# A nanobody against an LGFP repeat-containing protein

The target is an LGFP repeat-containing protein from Brevibacterium, possibly a single domain of it.

Target sequence: MSGIISYSAGTGAWSIYGPIGRAWKADGWERSAARLPTSNQDCGLIRGGCYQKFEGGSMHWTQSTGAHFTQGRIQRAWRTQGYERGRLGYPTSDEYSSGANKRQNYEGGYILWSSKAGARIFYS

Starting nanobody, numbered sequentially along the chain: QVKLQQSGGGLVQPGGSLRLSCAASESISSNDFMGWYRQAPGNQRELVATILPGGRIVYADSVKGRFTISRDNAKNTVYLQMNNLEPGDTAVYYCNLEVLVNDDDTERYWGQGTQVTVSS

Structure prediction before any mutation:
């Protein structure tokens, strides 16, 4: 498996590889919502998980969940629940529109967000 | 950059106890995560215990009732009290600190690792 090094003067030099790298490339490389990476991958997460930070947010991967990008208000709400360590676990979907809300699914539930209601956490 | 200094660990017989410590070089906030992970050779790293923002504690099922995580904010230190140790607890134990650097970003720091060996 080969990877590449992402470099810019503003973000530094970081490796892109594996399932996270493939997902980032499929989203459009630096033109995606993630933009450029700002860290190397850290694969020391629970249940064999890996994550990598990007200018726009973070990407998390496990073999069972696949790679999914988290950002913005939903990611902030996920942090209040303990990120992957909490009841929600890892993201199982990308963020998507659900009526007037943005929604992202997780192993243990989902998060909804709208400007009117703010973030709301639902456990399964 | 935060540095984590671990201490404790060693060789213990089944049923014994050990206490691990992890001191951070900077103050720990209530909005930070602190926890313990472990990794045995050939295995994936697993969560042992963590204190979440707001103070709620999460334990792995395999250690519930035997291990207790605690913190001393005055010393910027987290502890793992390990009781009734079993051979399956043998692993390198790592402390982890995750700090919020801005609304959308965190930094994770790992300690150097402490070997715990449970054998008769």
């Amino acid at each position: 498996m080969s990877g590449i090094i992402s470099y810019s003067a503003g973000t530094g030099a970081w490796s892109i590889y594996g399932p996270i790298g493939r997902a980032w490339k499929a989203d459009g490389w630096e033109r995606s919502a993630a933009r450029l990476p700002t860290s190397n991958q850290d694969c020391g997460l629970i249940r064999g998980g890996c994550y990598q930070k990007f200018e726009g947010g973070s990407m998390h991967w496990t073999q069972s969940t696949g790679a999914h990008f988290t950002q913005g208000r939903i990611q902030r709400a996920w942090r209040t629940q303990g990120y992957e360590r909490g009841r929600l676990g890892y993201p199982t979907s990308d963020e998507y529109s659900s009526g007037a809300n943005k929604r992202q699914n997780y192993e243990g539930g989902y998060i909804l967000w709208s400007s009117k209601a703010g973030a709301r956490i639902f456990y399964s | 950059q935060v540095k984590l200094q671990q201490s404790g660990g060693g060789l213990v017989q089944p049923g014994g106890s050990l206490r691990l410590s992890c001191a951070a070089s900077e103050s720990i906030s209530s909005n930070d995560f602190m926890g313990w992970y472990r990794q045995a050779p050939g295995n994936q790293r697993e969560l042992v215990a963590t204190i979440l923002p707001g103070g709620r504690i999460v334990y792995a099922d395999s250690v519930k009732g035997r291990f207790t995580i605690s913190r001393d904010n005055a010393k910027n230190t987290v502890y793992l009290q390990m009781n009734n140790l079993e051979p399956g607890d043998t692993a390198v134990y790592y402390c982890n600190l995750e700090v919020l650097v801005n609304d959308d970003d965190t930094e994770r720091y790992w300690g150097q690792g402490t070997q715990v060996t449970v054998s008769s």

None of these binders has been made or assayed, so every structure and binding effect described here is a prediction.

## Along CDR3

Round 1 introduces E98S, which is expected to reduce affinity sharply. In the starting design, our first baseline, the binder's Glu98 lies against target Tyr83 and forms a salt bridge with target Arg85. Serine has neither the reach nor the charge to do the same, which probably explains why the variant cannot be placed reliably on the target.

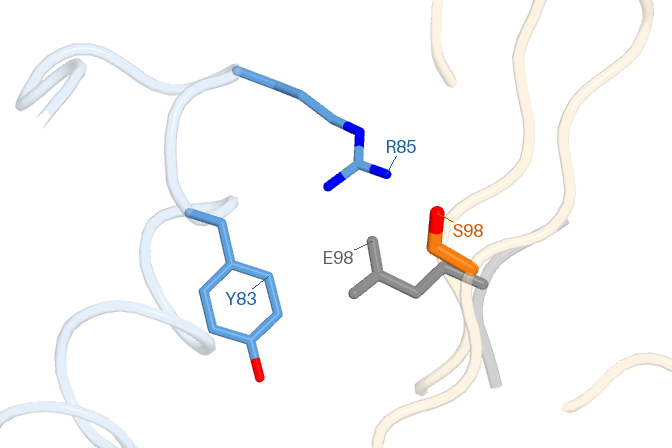
E98S overlaid on the baseline pose near Tyr83 and Arg85, with the old side chain in gray, the new one in orange and target residues in blue. Only one of the repeated predictions is pictured each time, with dashes for its possible hydrogen bonds; only those that persist from model to model count as bonds in the text.

In round 2, L100F and N102S come together, and the modelled interface improves. Phe100 rests against target Arg79 as the leucine did, and an aromatic face is a good partner for an arginine's flat guanidinium group. Ser102 gains a backbone hydrogen bond to the same arginine, whereas Asn102 had no consistent contact. Either mutation could be responsible, and both enter the baseline.

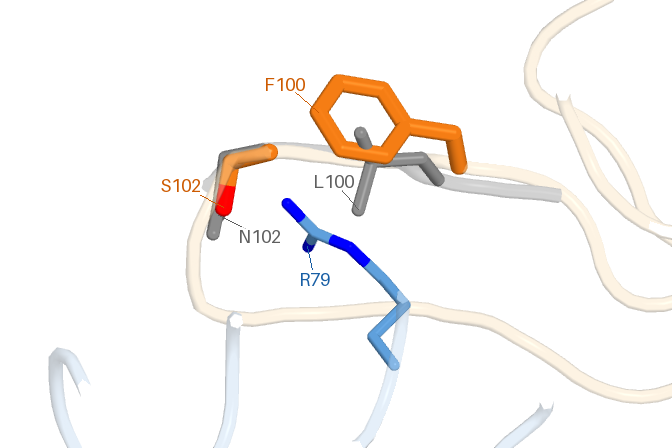
L100F and N102S with target Arg79.

D103S, in round 3, is predicted to be strongly deleterious. The binder's Asp103 lies against target Arg76 and makes a backbone hydrogen bond to target Arg79. Serine could in principle keep a backbone bond, yet no convincing complex emerges. That points to the side chain, perhaps to its negative charge beside these arginines.

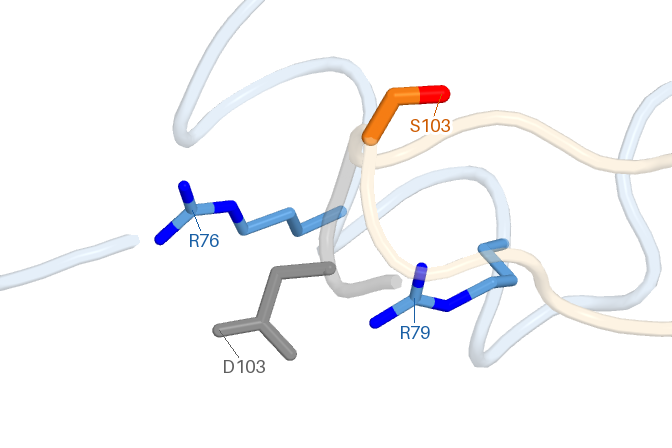
D103S overlaid on the baseline pose, with target Arg76 and Arg79.

Round 4 moves one residue along with D104F, and the predicted effect is negative. Asp104 forms a salt bridge with target Arg76, while the phenylalanine settles against target Gly72 instead. The backbone bond from binder Asp103 to Arg79 also goes, as does the hydrogen bond from binder Trp110 to target Asp42. The new nonpolar contact seems a poor exchange for these polar ones.

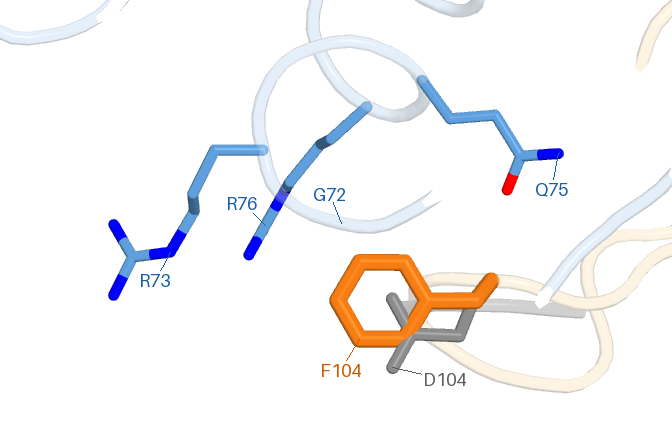
D104F with target Gly72, Arg73, Gln75 and Arg76.

The conservative D105E of round 5 scores below the baseline. Glutamate keeps the salt bridge that aspartate makes with target Lys53, but binder Asp103 loses its contact with target Arg76. The extra methylene may shift the loop, so preserving the charge is apparently not enough.

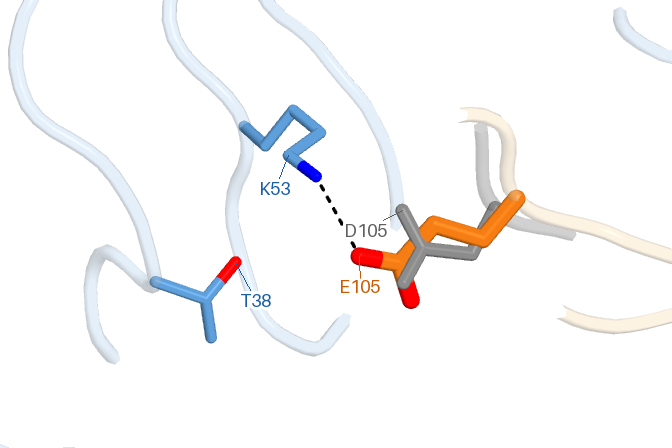
D105E with target Thr38 and Lys53.

With R108N in round 6, the modelled interface deteriorates severely. The binder's Arg108 runs along target Leu45 and Tyr51 and forms a salt bridge with Glu84, although it also sits near the like charge of target Arg85. Asparagine leaves the binding mode unresolved. Presumably the long chain and its salt bridge are worth more than any relief from repulsion.

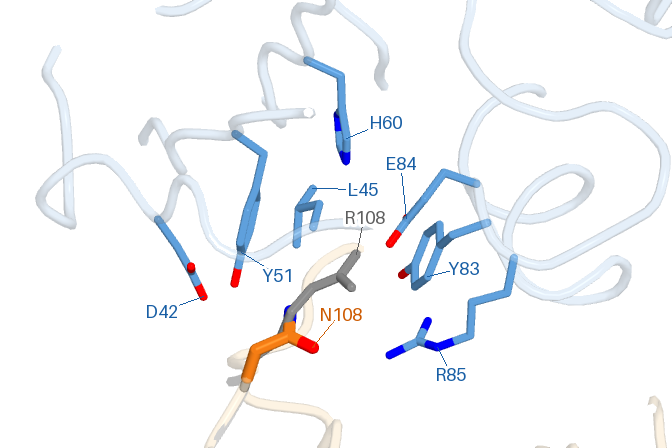
R108N overlaid on the baseline pose, with target residues including Leu45, Tyr51, Glu84 and Arg85.

Round 7 tries D103Y, and this variant scores far below the baseline. A tyrosine ring might be expected to suit the target's Arg76 and Arg79, which the aspartate contacts, but no dependable arrangement is found. Small serine and bulky tyrosine both lack the carboxylate, making its loss a plausible common cause.

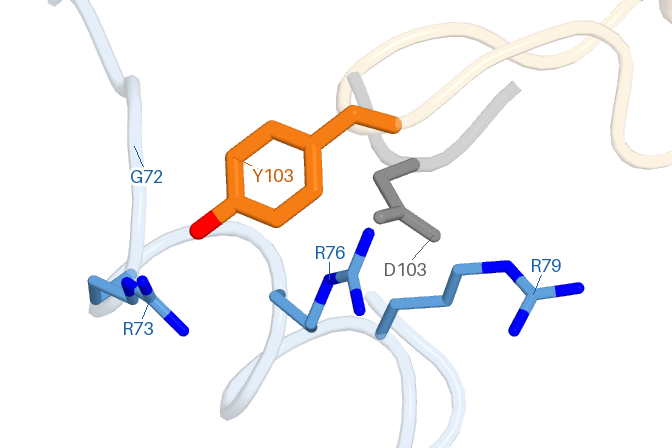
D103Y with target Gly72, Arg73, Arg76 and Arg79.

Round 8 combines N96S with D103I, and the predicted effect is strongly negative. In the baseline, binder Asn96 hydrogen-bonds to target Arg85, and Asp103 sits by Arg76 and Arg79. The double mutant has no well-defined position on the target. A hydrophobic residue at 103 is suspect after the earlier rounds, but its effect cannot be separated from that of shortening residue 96.

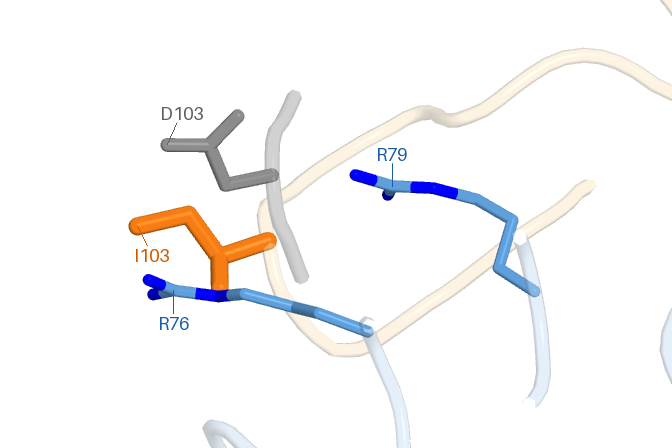
D103I overlaid on the baseline pose, with target Arg76 and Arg79.

## CDR2 and the middle of CDR3

T50A and L52Q, paired in round 9, are expected to reduce affinity greatly. The binder's Thr50 only grazes target Arg85, and Leu52 just brushes target Gln81 and Gly82, yet the variant finds no trustworthy fit. Such light contacts do not explain so large a loss, and neither mutation can be singled out.

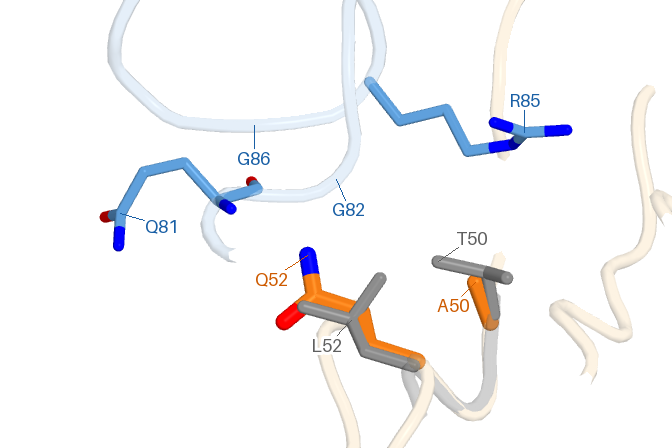
T50A and L52Q overlaid on the baseline pose, with target Gln81, Gly82, Arg85 and Gly86.

In round 10, D103N is predicted to be deleterious, though less so than the other replacements at this position. Asparagine retains only a faint contact with target Arg76 and gives up the backbone bond to Arg79, which now bonds to the backbone of binder Asn31. Since asparagine has nearly the shape of aspartate without its charge, the series suggests that shape preserves the binding mode and charge adds to it.

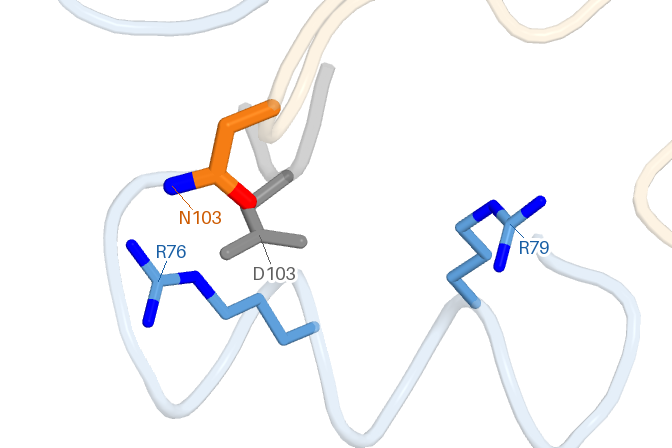
D103N with target Arg76 and Arg79.

Round 11 tests R108Y, and the modelled interface deteriorates badly. Tyrosine offers plenty of surface for target Leu45 and Tyr51, but it cannot replace the arginine's salt bridge to Glu84, and the placement of the nanobody becomes uncertain. Together with the asparagine result, this suggests a need for both reach and positive charge.

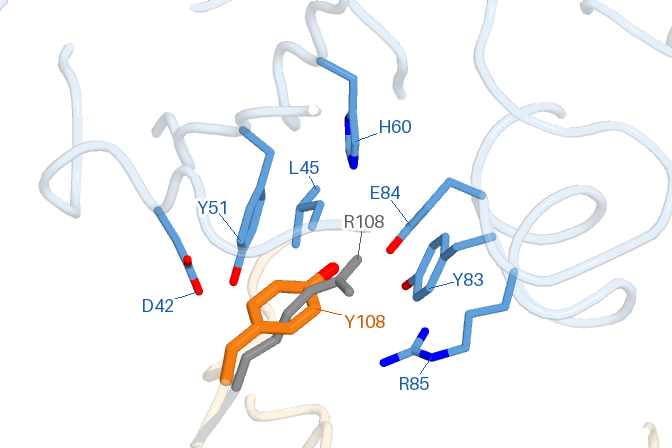
R108Y overlaid on the baseline pose, with target residues including Leu45, Tyr51, Glu84 and Arg85.

For V101I in round 12, the predicted effect is positive. Neither valine nor isoleucine makes a lasting contact with the target. Elsewhere, target Arg79 exchanges its hydrogen bond to the backbone of binder Asp103 for one to the backbone of Asn31. The same exchange accompanies D103N, so the contacts do not account for the gain, which may come from the conformation of the loop. Ile101 is carried forward.

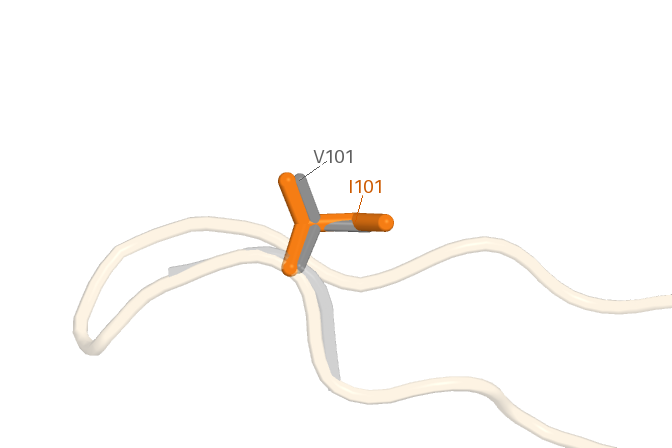
V101I, with no target residue close enough to be drawn.

## Around the target's Gly82, Tyr83 and Arg85

F33G, in round 13, is expected to reduce affinity drastically. The binder's Phe33, in CDR1, fits against target Arg79, Gly82, Tyr83 and Arg85. Glycine removes that whole surface and makes the backbone more flexible, and no credible complex is obtained. The ring probably serves as a central anchor.

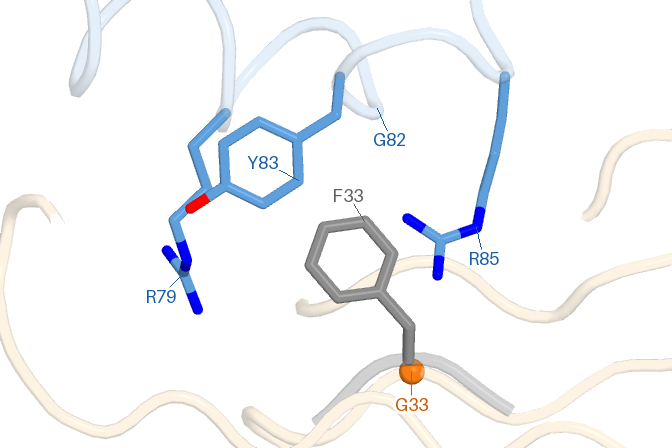
F33G overlaid on the baseline pose, with target Arg79, Gly82, Tyr83 and Arg85.

Round 14 brings L52F, which is expected to enhance affinity substantially. Leu52 in CDR2 hardly reaches target Gly82, whereas phenylalanine lies against both Gly82 and Arg85. The binder's framework Leu47 also gains contact with Arg85, while Asn96 loses its hydrogen bond to it. Glycine leaves room for a ring to approach the backbone, and the closer packing there and around the arginine likely outweighs the lost bond. This variant becomes the baseline.

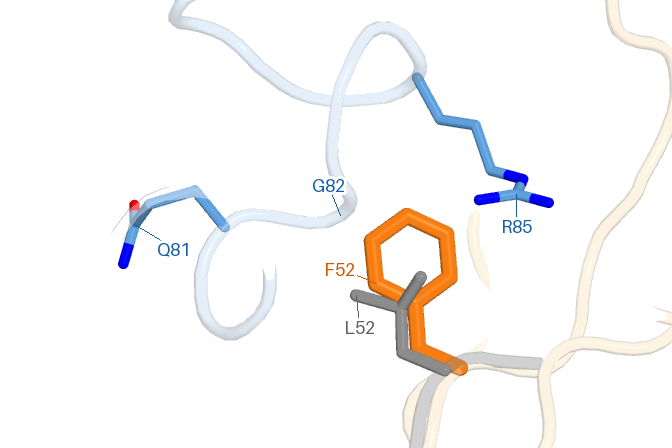
L52F with target Gln81, Gly82 and Arg85.

The round 15 pair, P53E and R108A, is predicted to be highly deleterious. Binder Pro53 is only marginally in contact with target Arg79, while Arg108 supplies the packing along Leu45 and Tyr51 and the salt bridge to Glu84. The variant cannot be positioned with any certainty. Losing Arg108 could be enough, judging by rounds 6 and 11, so we learn little about glutamate at 53.

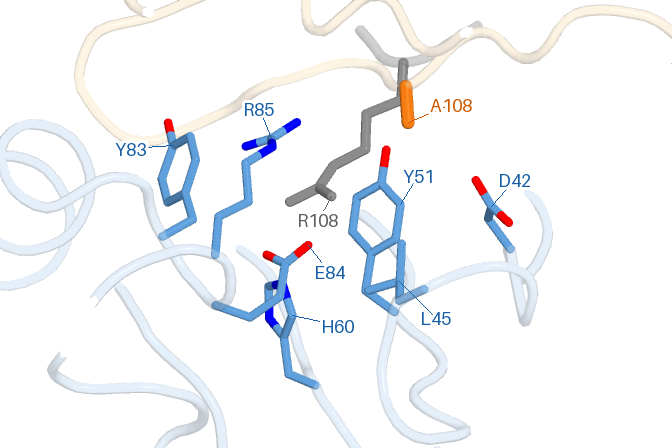
R108A overlaid on the baseline pose, with target residues including Leu45, Tyr51, Glu84 and Arg85.

In round 16, T106M scores below the baseline. Methionine keeps the threonine's backbone hydrogen bond to target Lys53 and its contact with Tyr83, and also reaches Tyr51. However, binder Leu47 and Phe52 both come away from target Arg85, while Thr50 meets that arginine and Phe52 picks up target Gln81. The longer side chain seems to gain local contact at the expense of the fit around Arg85.

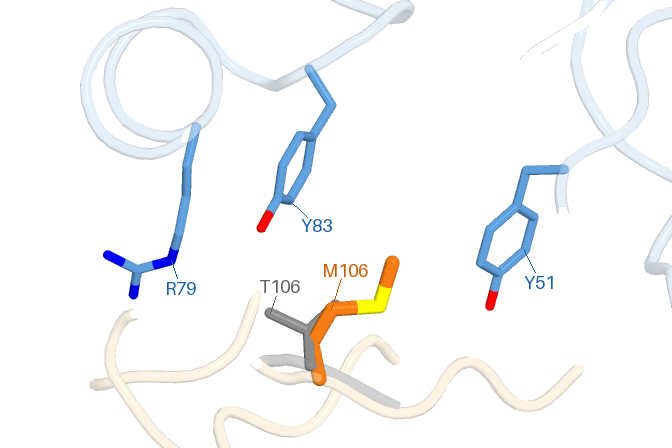
T106M with target Tyr51, Arg79 and Tyr83.

## What the target wants from a binder

The best design is the round 14 variant, carrying L52F, L100F, V101I and N102S. It scores far above the starting nanobody, and its interface is predicted with confidence.

Final sequence: QVKLQQSGGGLVQPGGSLRLSCAASESISSNDFMGWYRQAPGNQRELVATIFPGGRIVYADSVKGRFTISRDNAKNTVYLQMNNLEPGDTAVYYCNLEVFISDDDTERYWGQGTQVTVSS

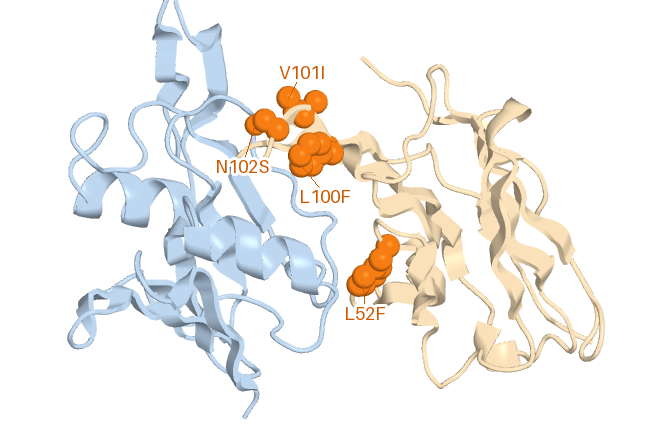
The final complex, with the target in pale blue, the binder in pale orange and the side chains that differ from the start as orange spheres.

The predictions favor aromatic rings against the target's surface from Arg79 to Arg85. Binder Phe33 appears central, and Phe52 gives the largest modelled gain by covering Gly82 and Arg85. Phe100 lies against Arg79, though its benefit cannot be separated from that of Ser102, whose hydrogen bond does not persist in the final model. Isoleucine is preferred to valine at 101 despite making no steady contact.

They also favor matching the target's charges from CDR3: Glu98 for Arg85, Asp103 and Asp104 beside Arg76, Asp105 for Lys53, and Arg108 along Leu45 and Tyr51 to Glu84. Binder Glu107 also pairs with Lys53, and framework residues such as Tyr37 and Trp110 add hydrogen bonds, but these positions remain untested.

The changes to avoid, on these predictions, are neutralizing positions 98, 103, 104 or 108 and removing the ring at 33. Lengthening Asp105 to glutamate or Thr106 to methionine is also disfavored, since each keeps its local contacts but is accompanied by losses elsewhere in the interface.